# A minibinder against a Bacteroidota thioesterase domain-containing protein

The starting design, a 63-residue minibinder, lay with its second helix across a thioesterase domain-containing protein from Bacteroidota. All structures and binding outcomes here were computed, not measured.

Target sequence, possibly one domain of the protein: MQEKTTKIIEGIKAVIGKEEQLSPSPFMNWLKPVAVAAEYGSLTFEYKIREEMTNPMGHLHGGVIAGIIDDIMGATVYSLEKSSYFVTVNLSVDYFAPAVLGDVIHATTKVVKEGKTVINVGCELWLPAKKRLLAKASSNLMRLH

Starting binder: PTLAELIEQAIDALEEAIRAIEASPVGKTKPGTAAVFRLFWIRQQLIMLLRQEKDREEARRGQ

Structure prediction before any mutation:
Amino acid sequence: MQEKTTKIIEGIKAVIGKEEQLSPSPFMNWLKPVAVAAEYGSLTFEYKIREEMTNPMGHLHGGVIAGIIDDIMGATVYSLEKSSYFVTVNLSVDYFAPAVLGDVIHATTKVVKEGKTVINVGCELWLPAKKRLLAKASSNLMRLH
Amino acid sequence: PTLAELIEQAIDALEEAIRAIEASPVGKTKPGTAAVFRLFWIRQQLIMLLRQEKDREEARRGQ
């Protein structure tokens, strides 16, 4: 069975499990993702929760959760190697459970609809050690020009 | 050659360089890996430029 792929996806696959700079994005490099899985339309990145990512209650900040999700959704669309740039036009996040300093979390994306003008991407954020869903999100990205 | 053809030549040369880095020992170093991902980014910008030029060429032919 032939599976669709791109050079970017194959590059990410080649560094699974390794802490590498996956793009020139300063925000992604600040997040320090480790690729866990990559295929056409779906990326899984792992993140270690650092003190500067927490709120005053010691929980992973909801804004950082949204930032992680937005960043990996953008990386997912980038990995499709579209010939036009796509920009985020909305992000909806449902928060279900907390994570704390030192937790290792996974974000997994799935392209739900790959349209010519709009791409819809879903994302789930998990704490795998406890099999706990932390957040679930949906976003539309619109072709620019 | 047309502008689109010259852009295509630049993309082809970039892809060859990426393959060479990936196939060499330097491609397994942290700087080599970072360079490959940066070159992937540059490649995407060239692809977008190529699409823009092809759209311009199509608009001229439709007039």
């Amino acid at each position: 069975m032939q599976e669709k792929t791109t050079k970017i996806i194959e590059g990410i696959k080649a560094v699974i499990g390794k802490e590498e700079q996956l793009s020139p994005s300063p925000f992604m490099n600040w997040l320090k993702p480790v690729a866990v899985a990559a295929e056409y339309g779906s990326l899984t990145f792992e993140y270690k929760i650092r003190e500067e990512m927490t709120n005053p209650m010691g929980h992973l900040h909801g804004g950082v959760i949204a930032g992680i999700i937005d960043d990996i959704m953008g990386a997912t669309v980038y990995s499709l190697e579209k010939s036009s740039y796509f920009v985020t036009v909305n992000l909806s996040v449902d928060y279900f459970a907390p994570a704390v300093l030192g937790d290792v979390i996974h974000a997994t994306t799935k392209v739900v609809k790959e349209g010519k003008t709009v791409i819809n991407v879903g994302c789930e954020l998990w704490l795998p050690a406890k099999k706990r869903l932390l957040a679930k999100a949906s976003s539309n990205l619109m072709r620019l020009h | 050659p047309t502008l689109a053809e010259l852009i295509e030549q630049a993309i082809d040369a970039l892809e060859e360089a990426i393959r060479a880095i990936e196939a060499s020992p330097v491609g397994k170093t942290k700087p080599g890996t970072a360079a490959v991902f940066r070159l992937f980014w540059i490649r995407q910008q060239l692809i977008m430029l190529l699409r823009q030029e092809k759209d311009r060429e199509e608009a001229r032919r439709g007039q």

Along the binder's helix 2, Lys30 and Thr33 met the target's loop at Glu20, and Phe37 covered a hydrophobic patch formed by target Gly11, Ile12, Val15 and Leu22. Binder Phe40 rested on target Lys7 and Ile8, while the following turns tracked the target from Tyr78 to Tyr85. Helix 1 brought binder Glu15 and Arg19 near target Lys7.

## Beside the target's Tyr78 and Ser83

With arginine in place of Gln44 and lysine in place of Arg51, the binder's predicted grip was far looser. Gln44 had touched target Ile8, Tyr78 and Glu81 and hydrogen-bonded to the Lys82 backbone, while Arg51 had leaned on target Ser83. No reliable pose emerged. Position 44 underwent the greater chemical change, but either replacement could have been responsible.

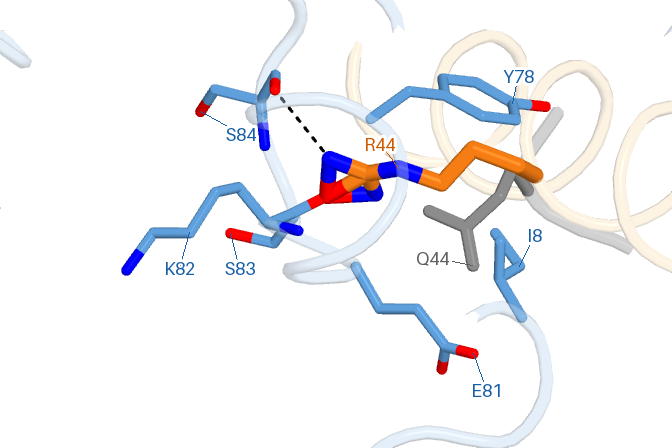
Arginine in place of Gln44 near target Tyr78, Glu81 and Lys82, with the old side chain gray, the new one orange and target residues blue. In every panel, a dashed line is a polar contact in that particular model; the text counts only contacts that most of the models share.

After tryptophan went in place of Gln44 and alanine in place of Met48, the binder was expected to bind much more loosely. Met48 had covered target Ser83, Ser84 and Tyr85. The variant could not be placed with confidence; tryptophan may have crowded its site, or alanine may have left that loop uncovered.

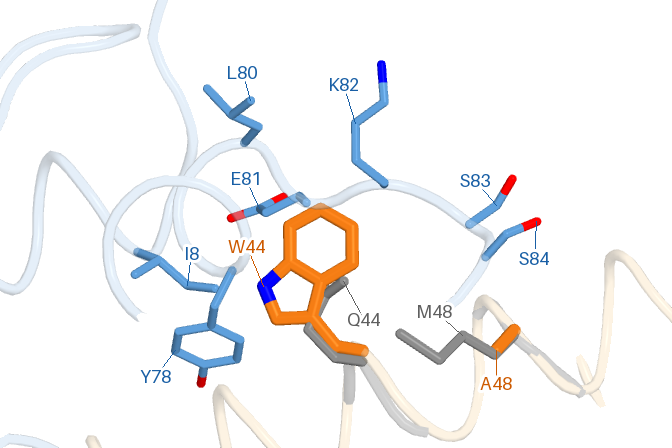
Tryptophan in place of Gln44 and alanine in place of Met48, overlaid on the earlier pose near target Tyr78, Glu81 and Ser83.

## Around the target's Lys7

Tryptophan in place of Phe40 was predicted to be far weaker than the working design, still the starting sequence. Phenylalanine's packing against target Lys7 and Ile8 gave way to an uncertain pose, suggesting too little room for a double ring.

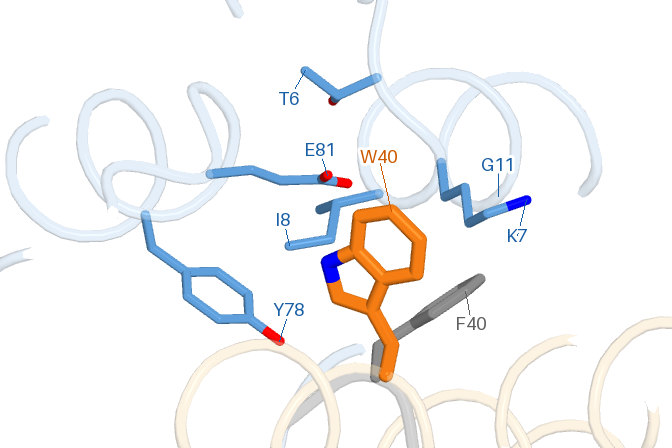
Tryptophan in place of Phe40, overlaid on the earlier pose beside target Lys7 and Ile8.

The variant with glutamate in place of Arg19 and threonine in place of Arg43 had a much looser modelled grip. Arg19 had sat near the like charge of target Lys7, so an acid there made chemical sense. Arg43, however, had packed against that lysine and formed a salt bridge with target Glu81. Losing these contacts may explain why no dependable pose remained.

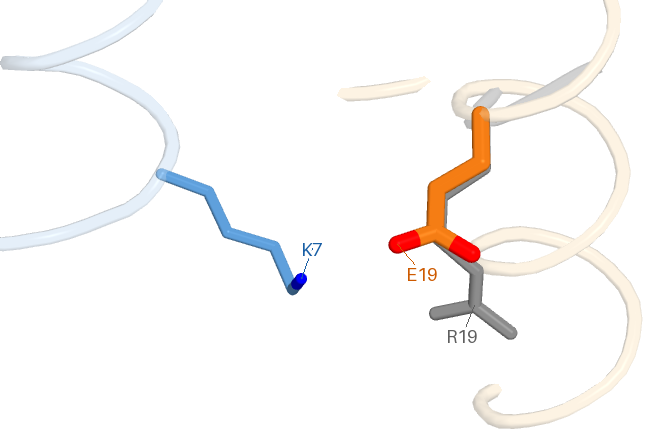
Glutamate in place of Arg19, overlaid on the earlier pose beside target Lys7.

## The patch around the target's Ile12

With threonine in place of Phe37, the binder was expected to hold far more loosely. Its position became uncertain, probably because a short, partly polar side chain could not cover target Gly11, Ile12, Val15 and Leu22 as the ring had.

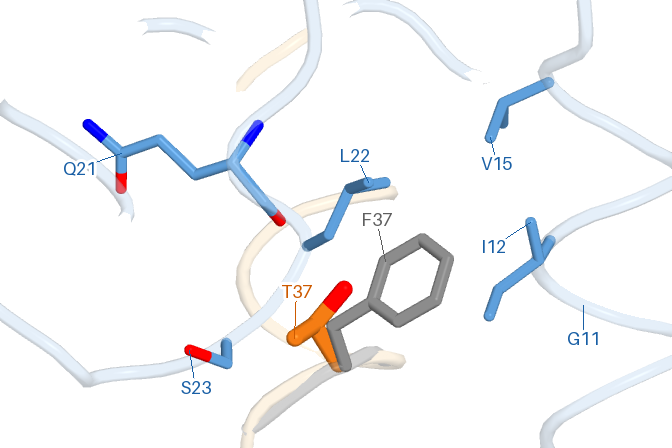
Threonine in place of Phe37, overlaid on the earlier pose at target Gly11, Ile12, Val15 and Leu22.

Serine in place of Phe37 was also computed to be far weaker than the working design. It offered the same patch even less nonpolar surface than threonine, and again no convincing arrangement appeared.

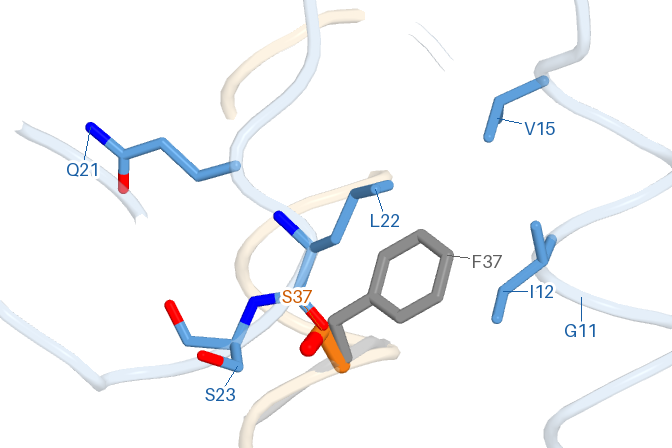
Serine in place of Phe37, overlaid on the earlier pose at target Ile12, Val15 and Leu22.

Leucine in place of Phe37 with tyrosine in place of Gln44 left the predicted grip about the same. Leucine reached all four patch residues, and tyrosine kept the bond to the target's Lys82 backbone while losing contact with Tyr78. Binder Trp41 gained a hydrogen bond to the target backbone as binder Lys30 lost one. Such gains and losses may have cancelled, and neither replacement was kept.

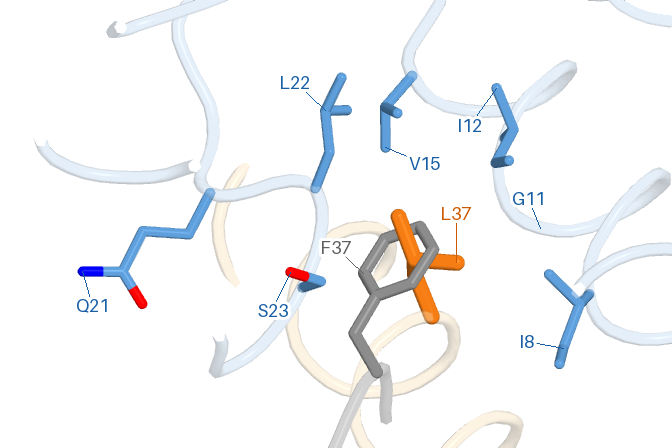
Leucine in place of Phe37, with target Gly11, Ile12, Val15 and Leu22.

## Along the binder's second helix

After isoleucine went in place of Met48, the binder was predicted to bind tighter, and this became the working design. Both side chains touched target Ser83, Ser84 and Tyr85, and binder Gln44 lost its contact with target Ile8, so the contacts did not explain the gain. Perhaps the branched isoleucine gave up less freedom on binding than flexible methionine.

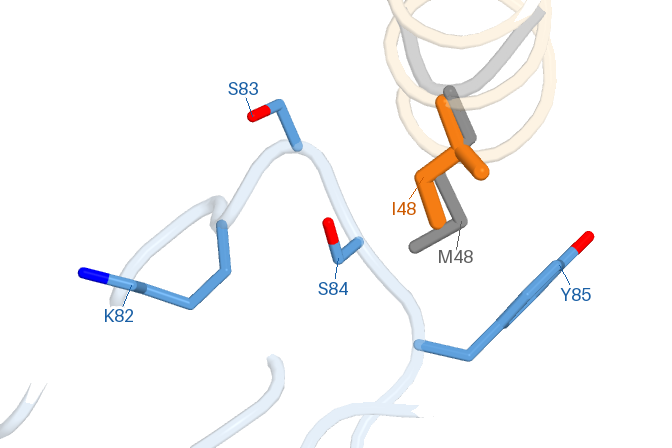
Isoleucine in place of Met48, with target Ser83, Ser84 and Tyr85.

Against this working design, aspartate in place of Phe40 with leucine in place of Gln45 gave far weaker predicted binding. Phe40 had covered target Lys7 and Ile8, and Gln45 had hydrogen-bonded to target Tyr85. The pose became unreliable, possibly because a charge now faced the nonpolar isoleucine, or because leucine's side chain could not supply that bond.

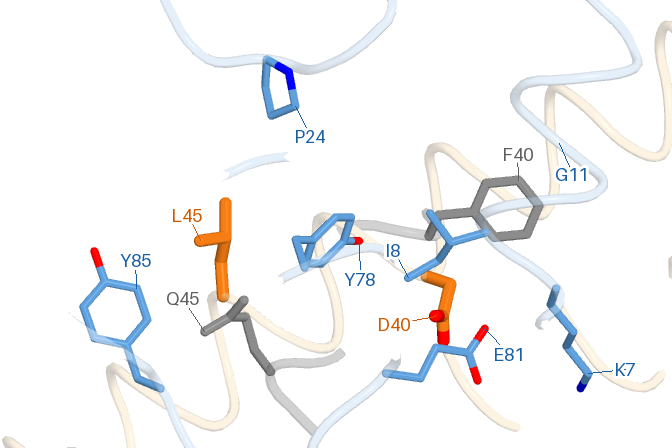
Aspartate in place of Phe40 and leucine in place of Gln45, with target Lys7, Ile8 and Tyr85.

The modelled grip was far looser with isoleucine in place of Ala34 and leucine in place of Phe37. Ala34 had only grazed target Gln21, beside the patch under Phe37, and the variant found no clear seat. Leucine had been tolerated earlier in different company, which cast suspicion on isoleucine or the combination.

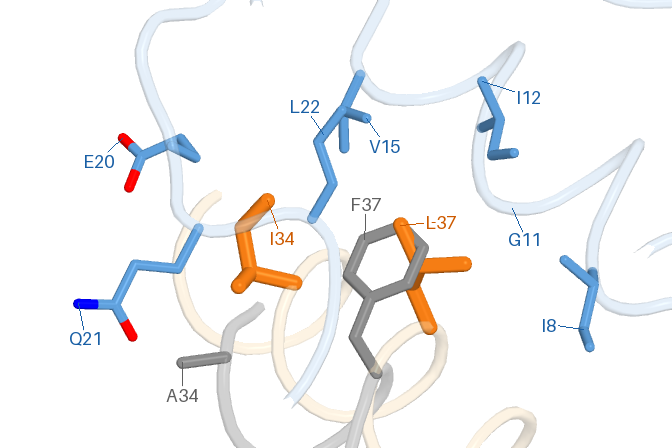
Isoleucine in place of Ala34 and leucine in place of Phe37, with target Val15, Gln21 and Leu22.

With lysine in place of Gln44, the binder was expected to bind much more loosely. Glutamine's contacts with target Tyr78, Glu81 and the Lys82 backbone gave way to an ill-defined pose. Since the arginine variant had also suffered while the tyrosine variant held level, this site may prefer an uncharged hydrogen-bonding group of suitable shape, despite the nearby acid.

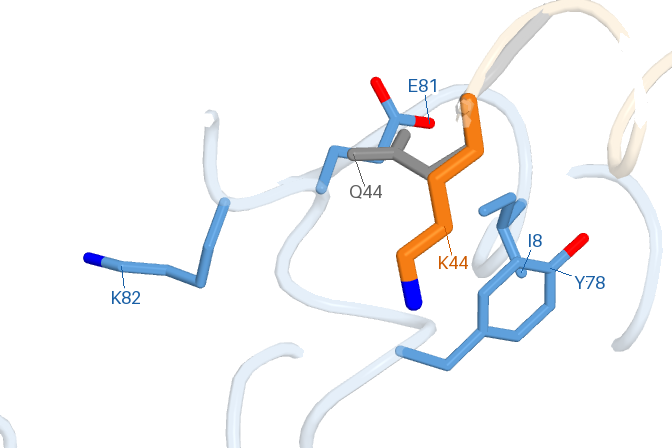
Lysine in place of Gln44, overlaid on the earlier pose near target Tyr78, Glu81 and Lys82.

Asparagine in place of Lys30 with tryptophan in place of Arg38 was computed to be far weaker than the working design. Lys30 had formed a salt bridge with target Glu20 and a hydrogen bond to the target's Glu19 backbone; Arg38 had merely brushed target Pro24. With no trustworthy pose, the lost charge pair was a plausible cause, though tryptophan's bulk could not be excluded.

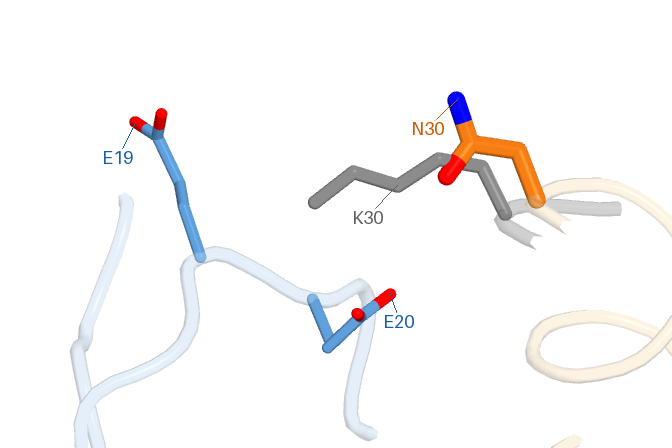
Asparagine in place of Lys30, overlaid on the earlier pose beside target Glu19 and Glu20.

## Facing the target's Lys7 and Ser83

The variant with leucine in place of Phe40 and glutamine in place of Arg51 had a tighter predicted grip, and both replacements were carried forward. Leucine still met target Lys7 and Ile8, and glutamine still met target Ser83. Binder Arg43 no longer held its charge close to target Lys7, which may have eased repulsion, but neither replacement could be credited alone.

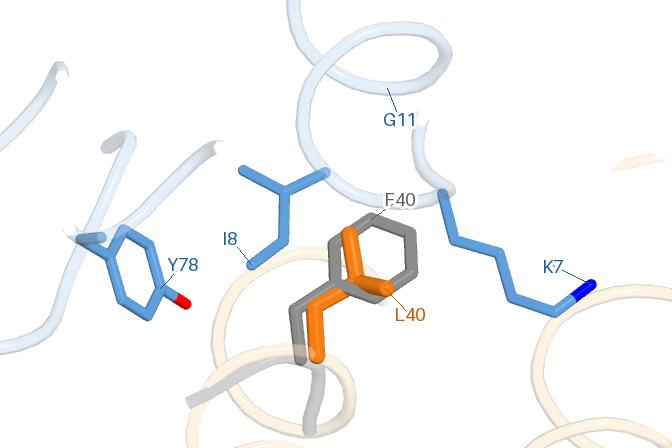
Leucine in place of Phe40, with target Lys7, Ile8 and Tyr78.

After aspartate went in place of Arg19 and lysine in place of Ala34, the binder was expected to bind tighter still, and both joined the working design. Aspartate turned a like-charge encounter with target Lys7 into a salt bridge, whereas Lys34 scarcely reached target Gln21. The charge reversal seemed the likelier contributor, although it was not tested separately.

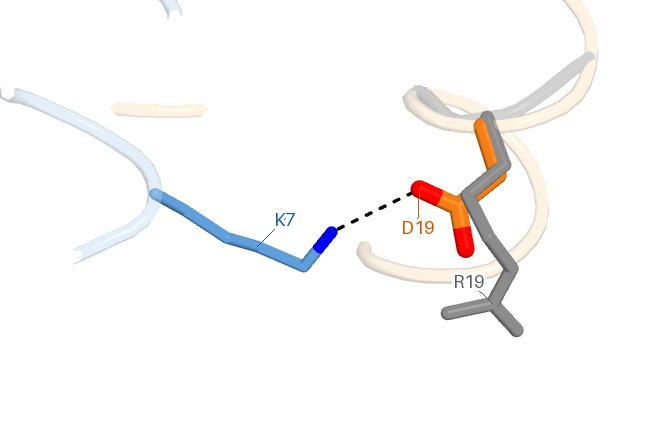
Aspartate in place of Arg19, beside target Lys7.

Compared with that design, tyrosine in place of Arg43 with histidine in place of Gln51 was predicted to be far weaker. Arg43 had paired with target Glu81, and Gln51 had rested on target Ser83. Both variants lacking Arg43 thus lost a credible pose, suggesting that its salt bridge mattered, though each carried a second replacement.

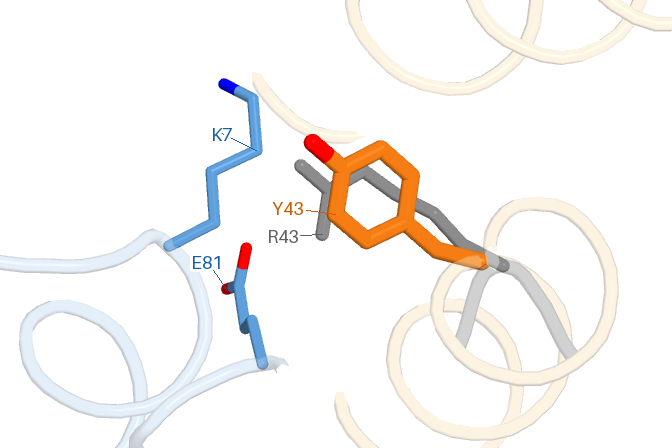
Tyrosine in place of Arg43, with target Lys7 and Glu81.

## The hydrophobic patch and its neighbouring loop

With tyrosine in place of Glu15 and isoleucine in place of Phe37, the computed grip was much looser. Glu15 had lain against target Lys7 and Phe37 against the patch, and no new contacts could be trusted. Isoleucine, branching close to the backbone, may have fitted poorly, or removing an acid near that lysine may have been costly.

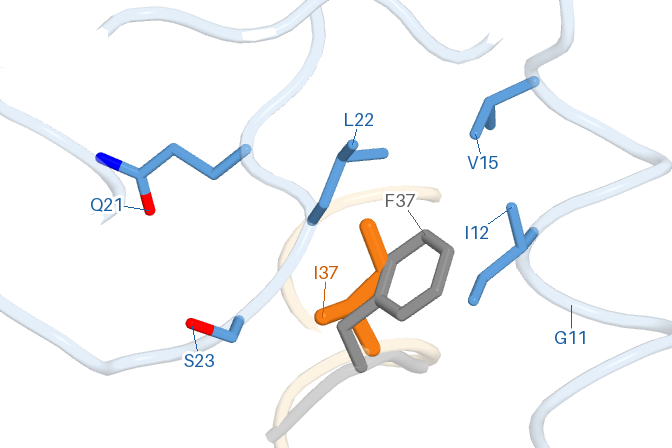
Isoleucine in place of Phe37, with target Gly11, Ile12, Val15 and Leu22.

Given serine in place of Thr33 and aspartate in place of Arg38, the binder was expected to bind about as before. Serine added a hydrogen bond to target Glu20, but aspartate retained little of arginine's packing on target Pro24. Other packing contacts came and went, apparently evening out, and the working design stayed unchanged.

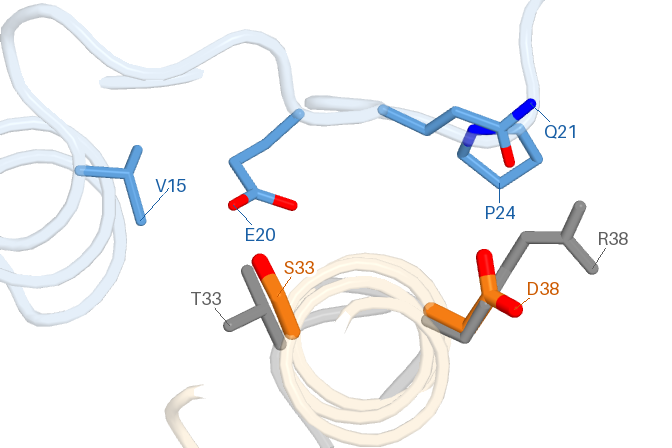
Serine in place of Thr33 and aspartate in place of Arg38, with target Glu20, Gln21 and Pro24.

Tyrosine in place of Phe37 gave far weaker predicted binding than the working design. The ring left target Gly11, Ile12 and Val15 for the loop from Gln21 to Pro24, hydrogen-bonding to Gln21. Binder Lys30 also lost its hold on target Glu19 and Glu20. The patch probably could not accommodate the added hydroxyl.

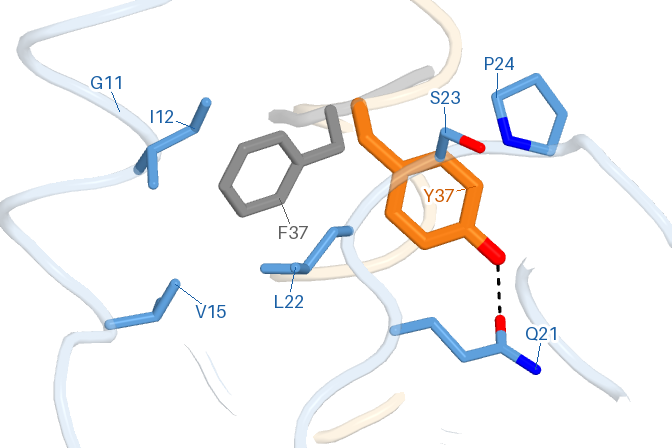
Tyrosine in place of Phe37, with target Ile12, Val15, Gln21 and Pro24.

## The whole interface

The best design carried aspartate in place of Arg19, lysine in place of Ala34, leucine in place of Phe40, isoleucine in place of Met48 and glutamine in place of Arg51. Its predicted binding was far better than the start's, and its interface was confidently modelled.

Final binder: PTLAELIEQAIDALEEAIDAIEASPVGKTKPGTKAVFRLLWIRQQLIILLQQEKDREEARRGQ

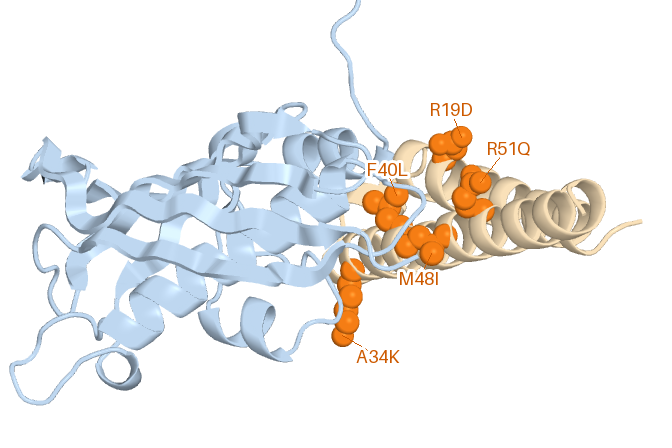
The final complex, with the target pale blue, the binder pale orange and side chains that differ from the start as orange spheres.

The predictions favored a nonpolar core on helix 2: phenylalanine at 37 on the hydrophobic patch, leucine at 40 against target Ile8, and isoleucine at 48 on the target's Ser83 loop. Binder Trp41, never varied, spanned target Pro24 and Tyr78. Around that core they favored complementary charges, with binder Asp19, Lys30 and Arg43 facing target Lys7, Glu20 and Glu81 respectively, and neutral hydrogen-bonding side chains at 44 and 45. Several of these preferences rested on paired replacements. The clearest warnings came from single ones, which argued against small polar residues or tyrosine at binder position 37, tryptophan at 40 and lysine at 44.